Engineer: The target is a single-stranded DNA-binding protein from an unclassified Holdemania, possibly just one domain of it.

Target sequence: MINTVICSGKIGTDLIYNKTAKGDSYAFLKLAVPKRYLGDENRNTHVLIQFNCYGKVADNAFEYAVKGDFCEVQGHVDLDRKRGIMLVADSIRFVSGSRREPADKLGGEEFKGVDDYE

Starting minibinder: SRRVRERRERISEDEYREFQREFRREKDEILREYRRGLTDDINEAIYEDIRDNPDDYLDFVINRFFEENEDEEPTIDALMRFARDFVRRQFQ

Backbone model:
Amino acid sequence: MINTVICSGKIGTDLIYNKTAKGDSYAFLKLAVPKRYLGDENRNTHVLIQFNCYGKVADNAFEYAVKGDFCEVQGHVDLDRKRGIMLVADSIRFVSGSRREPADKLGGEEFKGVDDYE
Amino acid sequence: SRRVRERRERISEDEYREFQREFRREKDEILREYRRGLTDDINEAIYEDIRDNPDDYLDFVINRFFEENEDEEPTIDALMRFARDFVRRQFQ
Repeated sequence: MINTVICSGKIGTDLIYNKTAKGDSYAFLKLAVPKRYLGDENRNTHVLIQFNCYGKVADNAFEYAVKGDFCEVQGHVDLDRKRGIMLVADSIRFVSGSRREPADKLGGEEFKGVDDYE
Repeated sequence: SRRVRERRERISEDEYREFQREFRREKDEILREYRRGLTDDINEAIYEDIRDNPDDYLDFVINRFFEENEDEEPTIDALMRFARDFVRRQFQ
């Protein structure tokens, strides 16, 4: 049986990361994902989608997740009795130094390649 | 849940509830600074998430406060100062 969700987008907030009392790592990755309905005038509208990250996935996110970077998340849907449907990240591909950096790079650093817009 | 564990037993339930009320009230004022500049679709999504889900951020803010301010007293004013800075960083 198939239970898979796949999203890509920019990391919208700083990573929400913590450890449980037993020392288990967890994180909430708030991913800015375009809505399927494009709205008026072809503008993309986004929503923050939360992926719950646990254990090693959370620790990797803590090390590599940078607000504003692109990432690709593959996970699955789960259900919490109080919160309802949850998305759990199984793997995350982080794209550091993503193609466009409109606000974080003020022209001090030049980077070559296909992303010449810094 | 994670909220209970993230308080880290260093603040009382009454202090947590007061911080929760203060953050819920203050978030609208903090967010008002960014309302006019919300021409970026991603910033609008961030704005809406903080406006609509403020409690998602409380335990994280509290835990980060204690990790970064080991000797500082956890007064409501200190927690709110740290929370305001955290929220503002999301729009940079």

What is the site like?

Analyst: It is mostly strands and loops, mixing hydrophobic, polar and charged side chains. All structures and binding outcomes here are computed, not measured.

Engineer: Could D to L at binder position 41 strengthen binding?

Analyst: No, it likely weakens it. D41, in helix 3, lies against the target's T45 and H46. With leucine there is no reliable pose, so this polar patch may disfavor a greasy side chain.

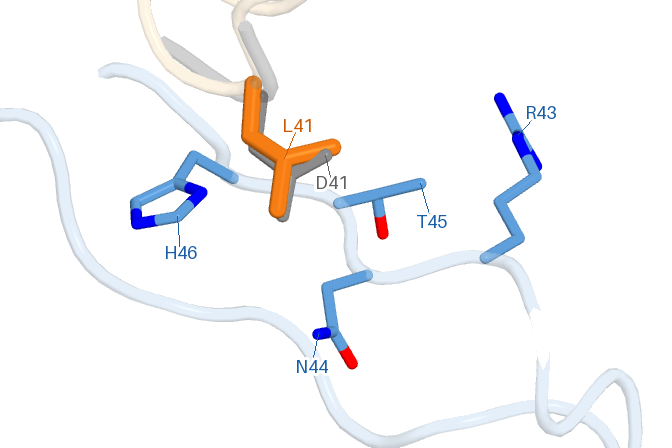
D to L at 41 near target T45 and H46, with the old side chain gray, the new orange and target residues blue. Here and below, any dashes link polar atoms that lie close in one sampled model; the text follows the consensus of the predictions, so the two can differ.

Engineer: Assume that edit comes with D to E at 49. Is binding predicted to drop?

Analyst: Yes, and the pose is again uncertain. The binder's D49 forms a salt bridge with target K30. Glutamate keeps the charge, but leucine at 41 already hurts alone, so E49 can't be judged.

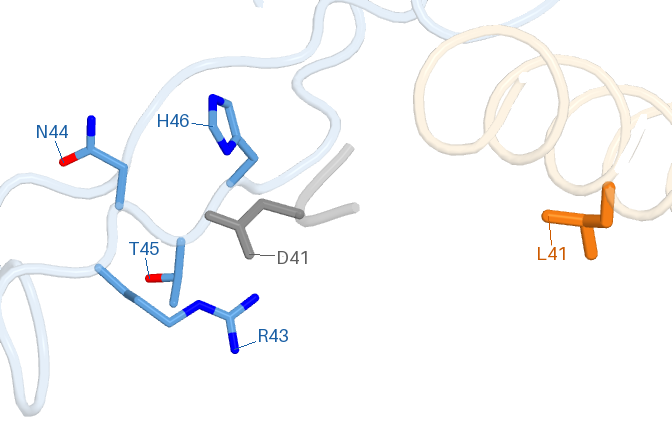
D to L at 41, overlaid on the parent's pose, near target T45 and H46.

Engineer: Compare I to Y at 46 with the parent, our best design so far. Which binds more tightly?

Analyst: The parent, by prediction. Its I46 rests on the target's G12, T13 and L48. The candidate has no dependable pose, perhaps because the ring is too bulky there.

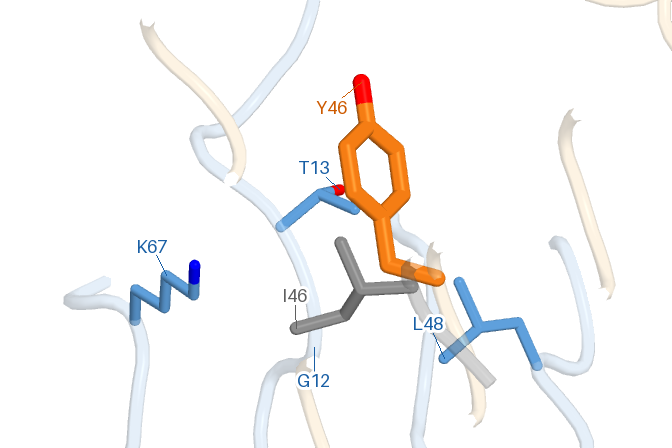
I to Y at 46 near target G12, T13 and L48.

Engineer: Could I to V at 46 with Q to N at 90 boost binding?

Analyst: No, it likely stays level, so the parent stands. Valine keeps isoleucine's contacts. In helix 5, the shorter N90 loses glutamine's hydrogen bonds to target D14 but retains the backbone bond to K67.

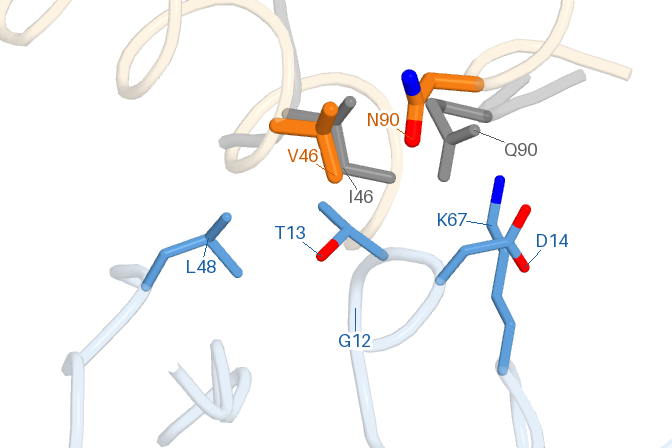
I to V at 46 and Q to N at 90 near target G12, T13, D14 and K67.

Engineer: Assume E to M at 6 and R to K at 8. Should binding fall?

Analyst: No, it's predicted to hold level. Neither helix 1 position has a steady contact in the parent. M6 still has none, and K8 only grazes target A21.

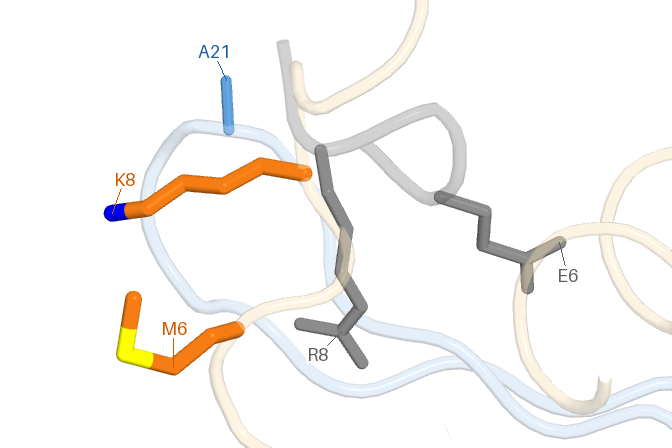
E to M at 6 and R to K at 8 near target A21, with the parent overlaid on the new pose.

Engineer: Which binds better, the parent or a candidate with R to L at 5 and E to M at 6?

Analyst: Neither; they look equivalent in the predictions. Both positions start without steady contacts. L5 now brushes the target's Y17 and N18, and M6 meets K19 and T20, with no evident payoff.

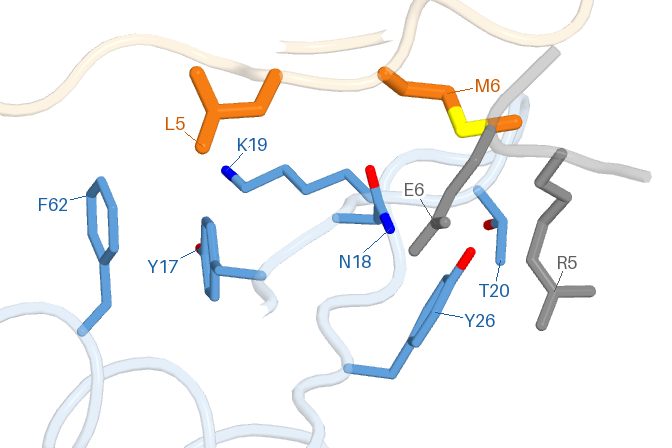
R to L at 5 and E to M at 6 near target Y17 through T20, with the parent overlaid on the new pose.

Engineer: Could A to L at 45, D to Q at 56 and Q to N at 90 help together?

Analyst: No, binding likely stays level. The pose shifts, and position 45 trades the target's V47 and L48 for A32, keeping H46. Q56 replaces a salt bridge to target K30 with hydrogen bonds to K30 and Q50, while N90 bonds to T13 and still reaches D14's backbone. Gains and losses may cancel, and nothing carries forward.

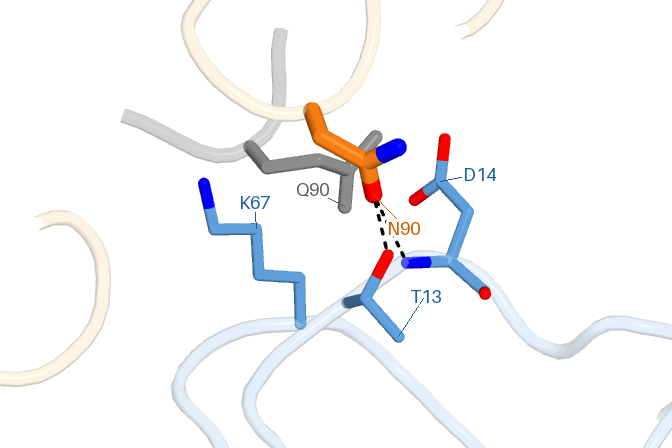
Q to N at 90 near target T13, D14 and K67.

Engineer: Assume D to A at 49 and Q to K at 90. Is a drop expected?

Analyst: Yes, predicted binding falls, and no clear pose emerges. Alanine cannot pair with target K30, and lysine may disrupt glutamine's bonds to D14. Either could be responsible.

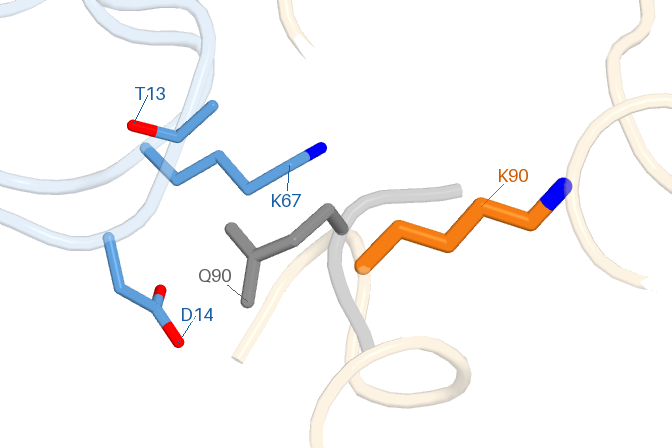
Q to K at 90, overlaid on the parent's pose, near target T13, D14 and K67.

Engineer: How does E to Y at 6 compare with the parent?

Analyst: They're predicted to bind about equally. The pose shifts, and where glutamate had no steady contact, tyrosine merely skims the target's K19, T20 and A21. The parent stays.

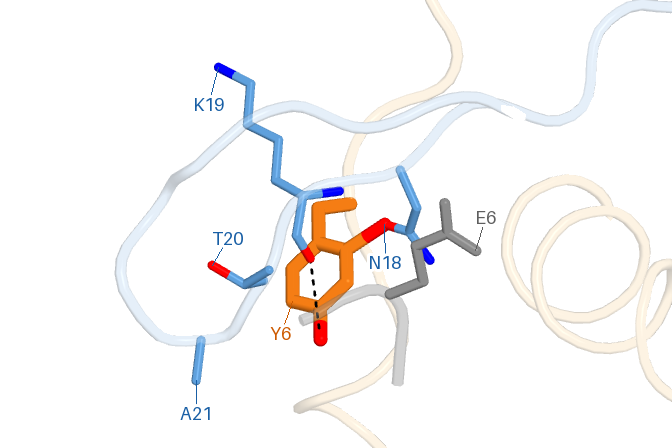
E to Y at 6 near target K19, T20 and A21, with the parent overlaid on the new pose.

Engineer: Could F to H at 60 with I to V at 62 boost binding?

Analyst: Yes, it likely does, and this becomes the parent. In helix 4, F60 lies against the target's L15 and I16. Histidine keeps the I16 contact and hydrogen-bonds to the backbone of Y17, which phenylalanine's ring cannot do. That plausibly explains the gain, since binder position 62 makes no steady contact either way, but neither edit is tested alone.

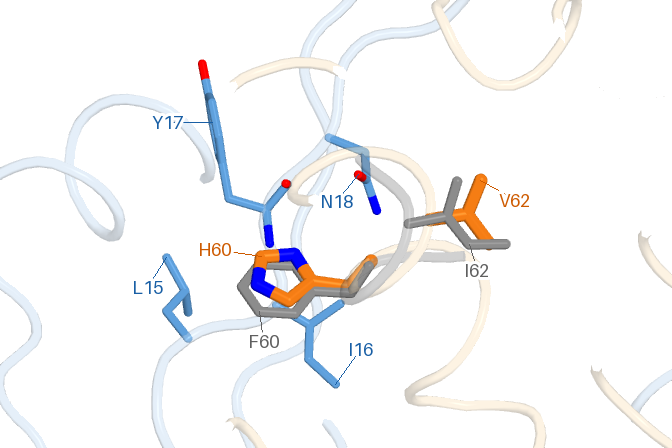
F to H at 60 and I to V at 62, with target L15, I16 and Y17.

Engineer: Assume D to A at 41. Is binding predicted to drop?

Analyst: Yes, it is. In this parent, D41 hydrogen-bonds to target T45. Alanine keeps only the contact with H46. As with leucine, the missing polar group may be the cost.

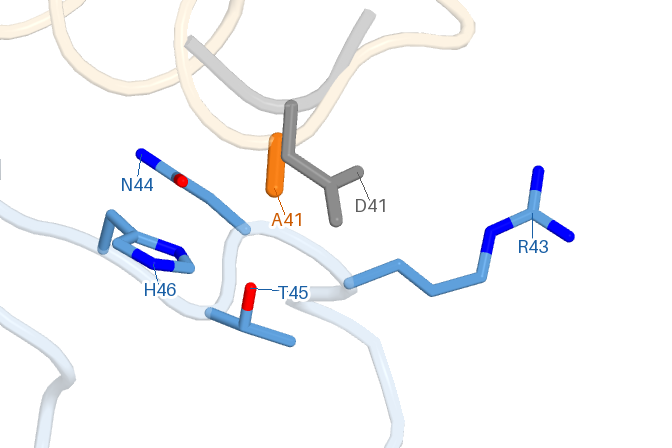
D to A at 41 near target T45 and H46.

Engineer: Compare I to Q at 42 with the parent. Which binds more tightly?

Analyst: The parent, by a wide predicted margin. Its I42 sits against the target's K10 and A32. Glutamine yields no trustworthy pose, suggesting that A32 and lysine's hydrocarbon stem need a nonpolar partner.

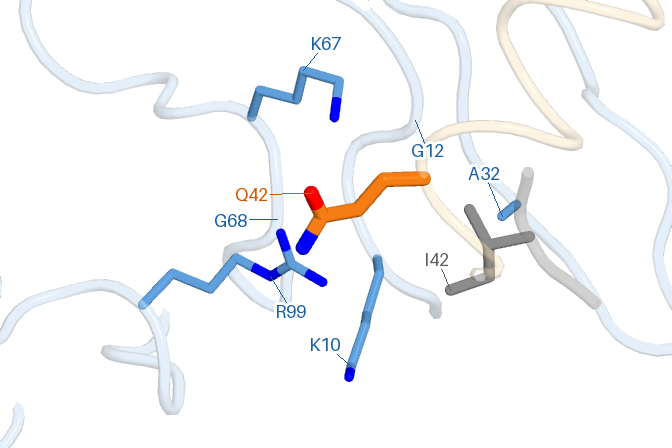
I to Q at 42, overlaid on the parent's pose, near target K10 and A32.

Engineer: Could A to L at 45, on its own, improve binding?

Analyst: Yes, it likely does, giving a new parent. Leucine touches the same target residues as alanine, H46, V47 and L48, and presumably buries more of their surface. Its earlier level result came with other edits and a different parent.

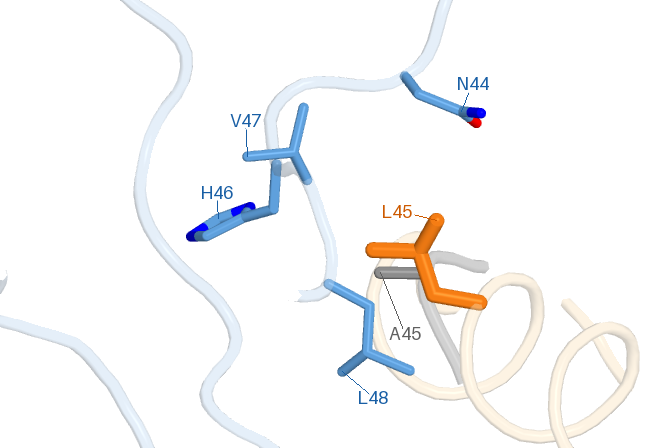
A to L at 45 near target H46, V47 and L48.

Engineer: Assume I to S at 46. Should binding fall?

Analyst: Yes, it's predicted to fall sharply, with no settled pose. Small, polar serine probably cannot replace isoleucine's packing against the target's G12, T13 and L48.

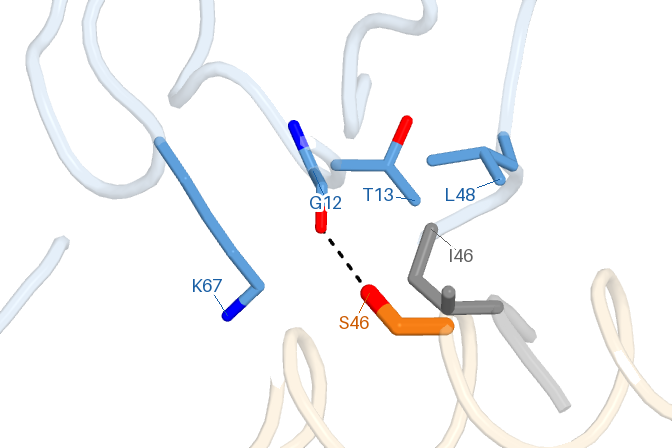
I to S at 46 near target G12, T13 and L48.

Engineer: How does a candidate with L to H at 45, D to E at 59 and Q to W at 90 compare?

Analyst: The parent is predicted to bind far better. The candidate has no reliable pose. Its edits disturb leucine's packing on target V47 and L48, aspartate's bond to Y26 and glutamine's bonds to D14, so the blame can't be assigned.

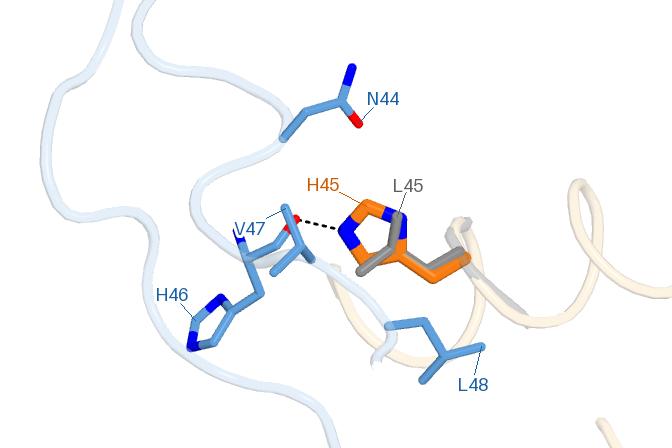
L to H at 45 near target H46, V47 and L48.

Engineer: Could D to Q at 49 boost binding?

Analyst: No, it likely weakens it greatly, and the pose becomes uncertain. D49 touches target L48 and pairs with K30. Glutamine is longer and uncharged, so the lost salt bridge is the probable cause.

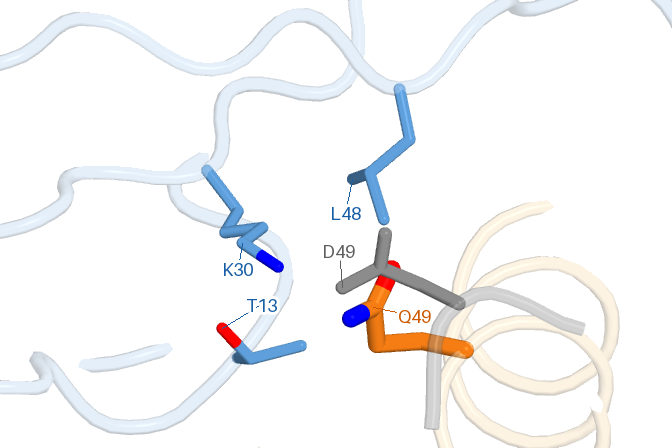
D to Q at 49 near target K30 and L48.

Engineer: Assume F to L at 91. Is binding predicted to drop?

Analyst: No, it's predicted to rise, and the edit is kept. Neither side chain steadily touches the target, and the binder's D59 even loses its bond to target Y26. The contacts don't explain this gain.

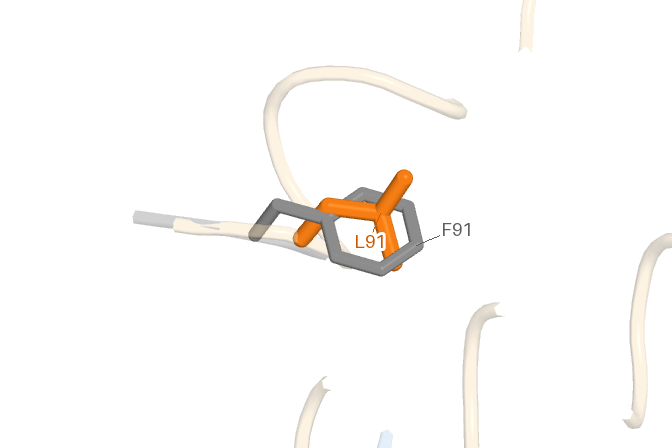
F to L at 91, with no target residue close enough to draw.

Engineer: Compare R to K at 8, I to V at 46 and D to E at 59, together, with the parent. Which binds more tightly?

Analyst: The candidate is predicted to, so all three edits are kept. D59 only grazes the target's N18 and Y26, whereas the longer E59 rests on N18 and hydrogen-bonds to Y26. V46 keeps target G12 and T13 but lets go of L48, and position 8 still has no steady contact. The added reach at 59 may be what helps, though it isn't isolated.

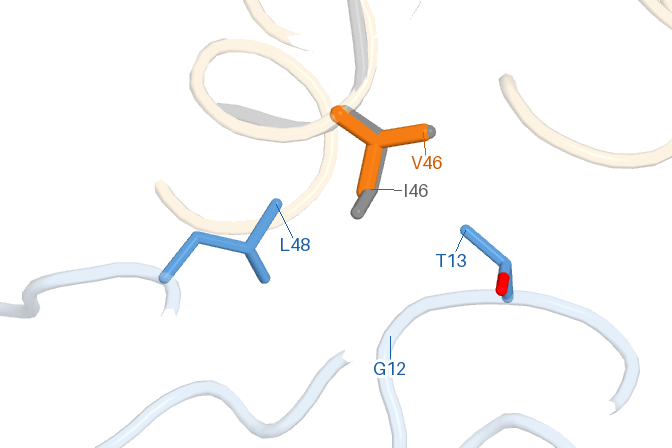
I to V at 46 near target G12, T13 and L48.

Engineer: Which design is best overall?

Analyst: That one, predicted to bind far better than the start, with a confidently modelled interface. It carries K8, L45, V46, E59, H60, V62 and L91.

Final sequence: SRRVRERKERISEDEYREFQREFRREKDEILREYRRGLTDDINELVYEDIRDNPDDYLEHVVNRFFEENEDEEPTIDALMRFARDFVRRQLQ

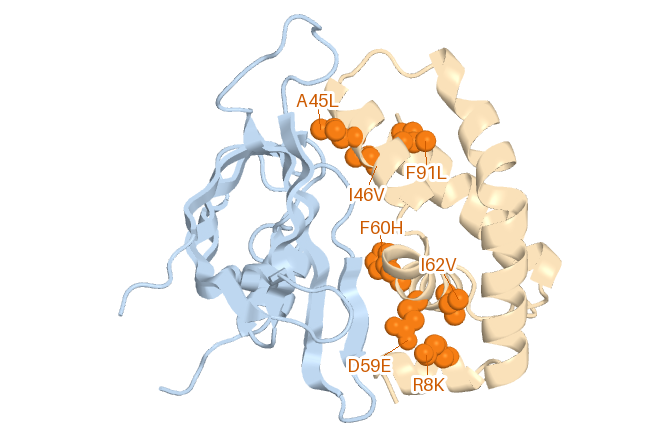
The final complex, with the target pale blue, the binder pale orange and side chains that differ from the start as orange spheres.

Engineer: What does this target want from a binder?

Analyst: The predictions favor aliphatic side chains along binder helix 3: I42 against target K10 and A32, L45 against H46, V47 and L48, and isoleucine or valine at 46 against G12 and T13. Aspartates flank them, D41 bonding to target T45 and D49 pairing with K30.

In helix 4, the favored design has H60 bonding to the target's L15 and Y17 backbone, E59 to Y26 and N63 to N18. Its D56 pairs with target K30 and R83, and Y57 rests on I16 and K30. Near the binder's end, Q90 bonds to target D14, though asparagine seems tolerated, and Q92 to K67.

The predictions argue against leucine or alanine at 41, glutamine at 42, tyrosine or serine at 46, and losing the charge at 49. Edits confined to helix 1 make little predicted difference.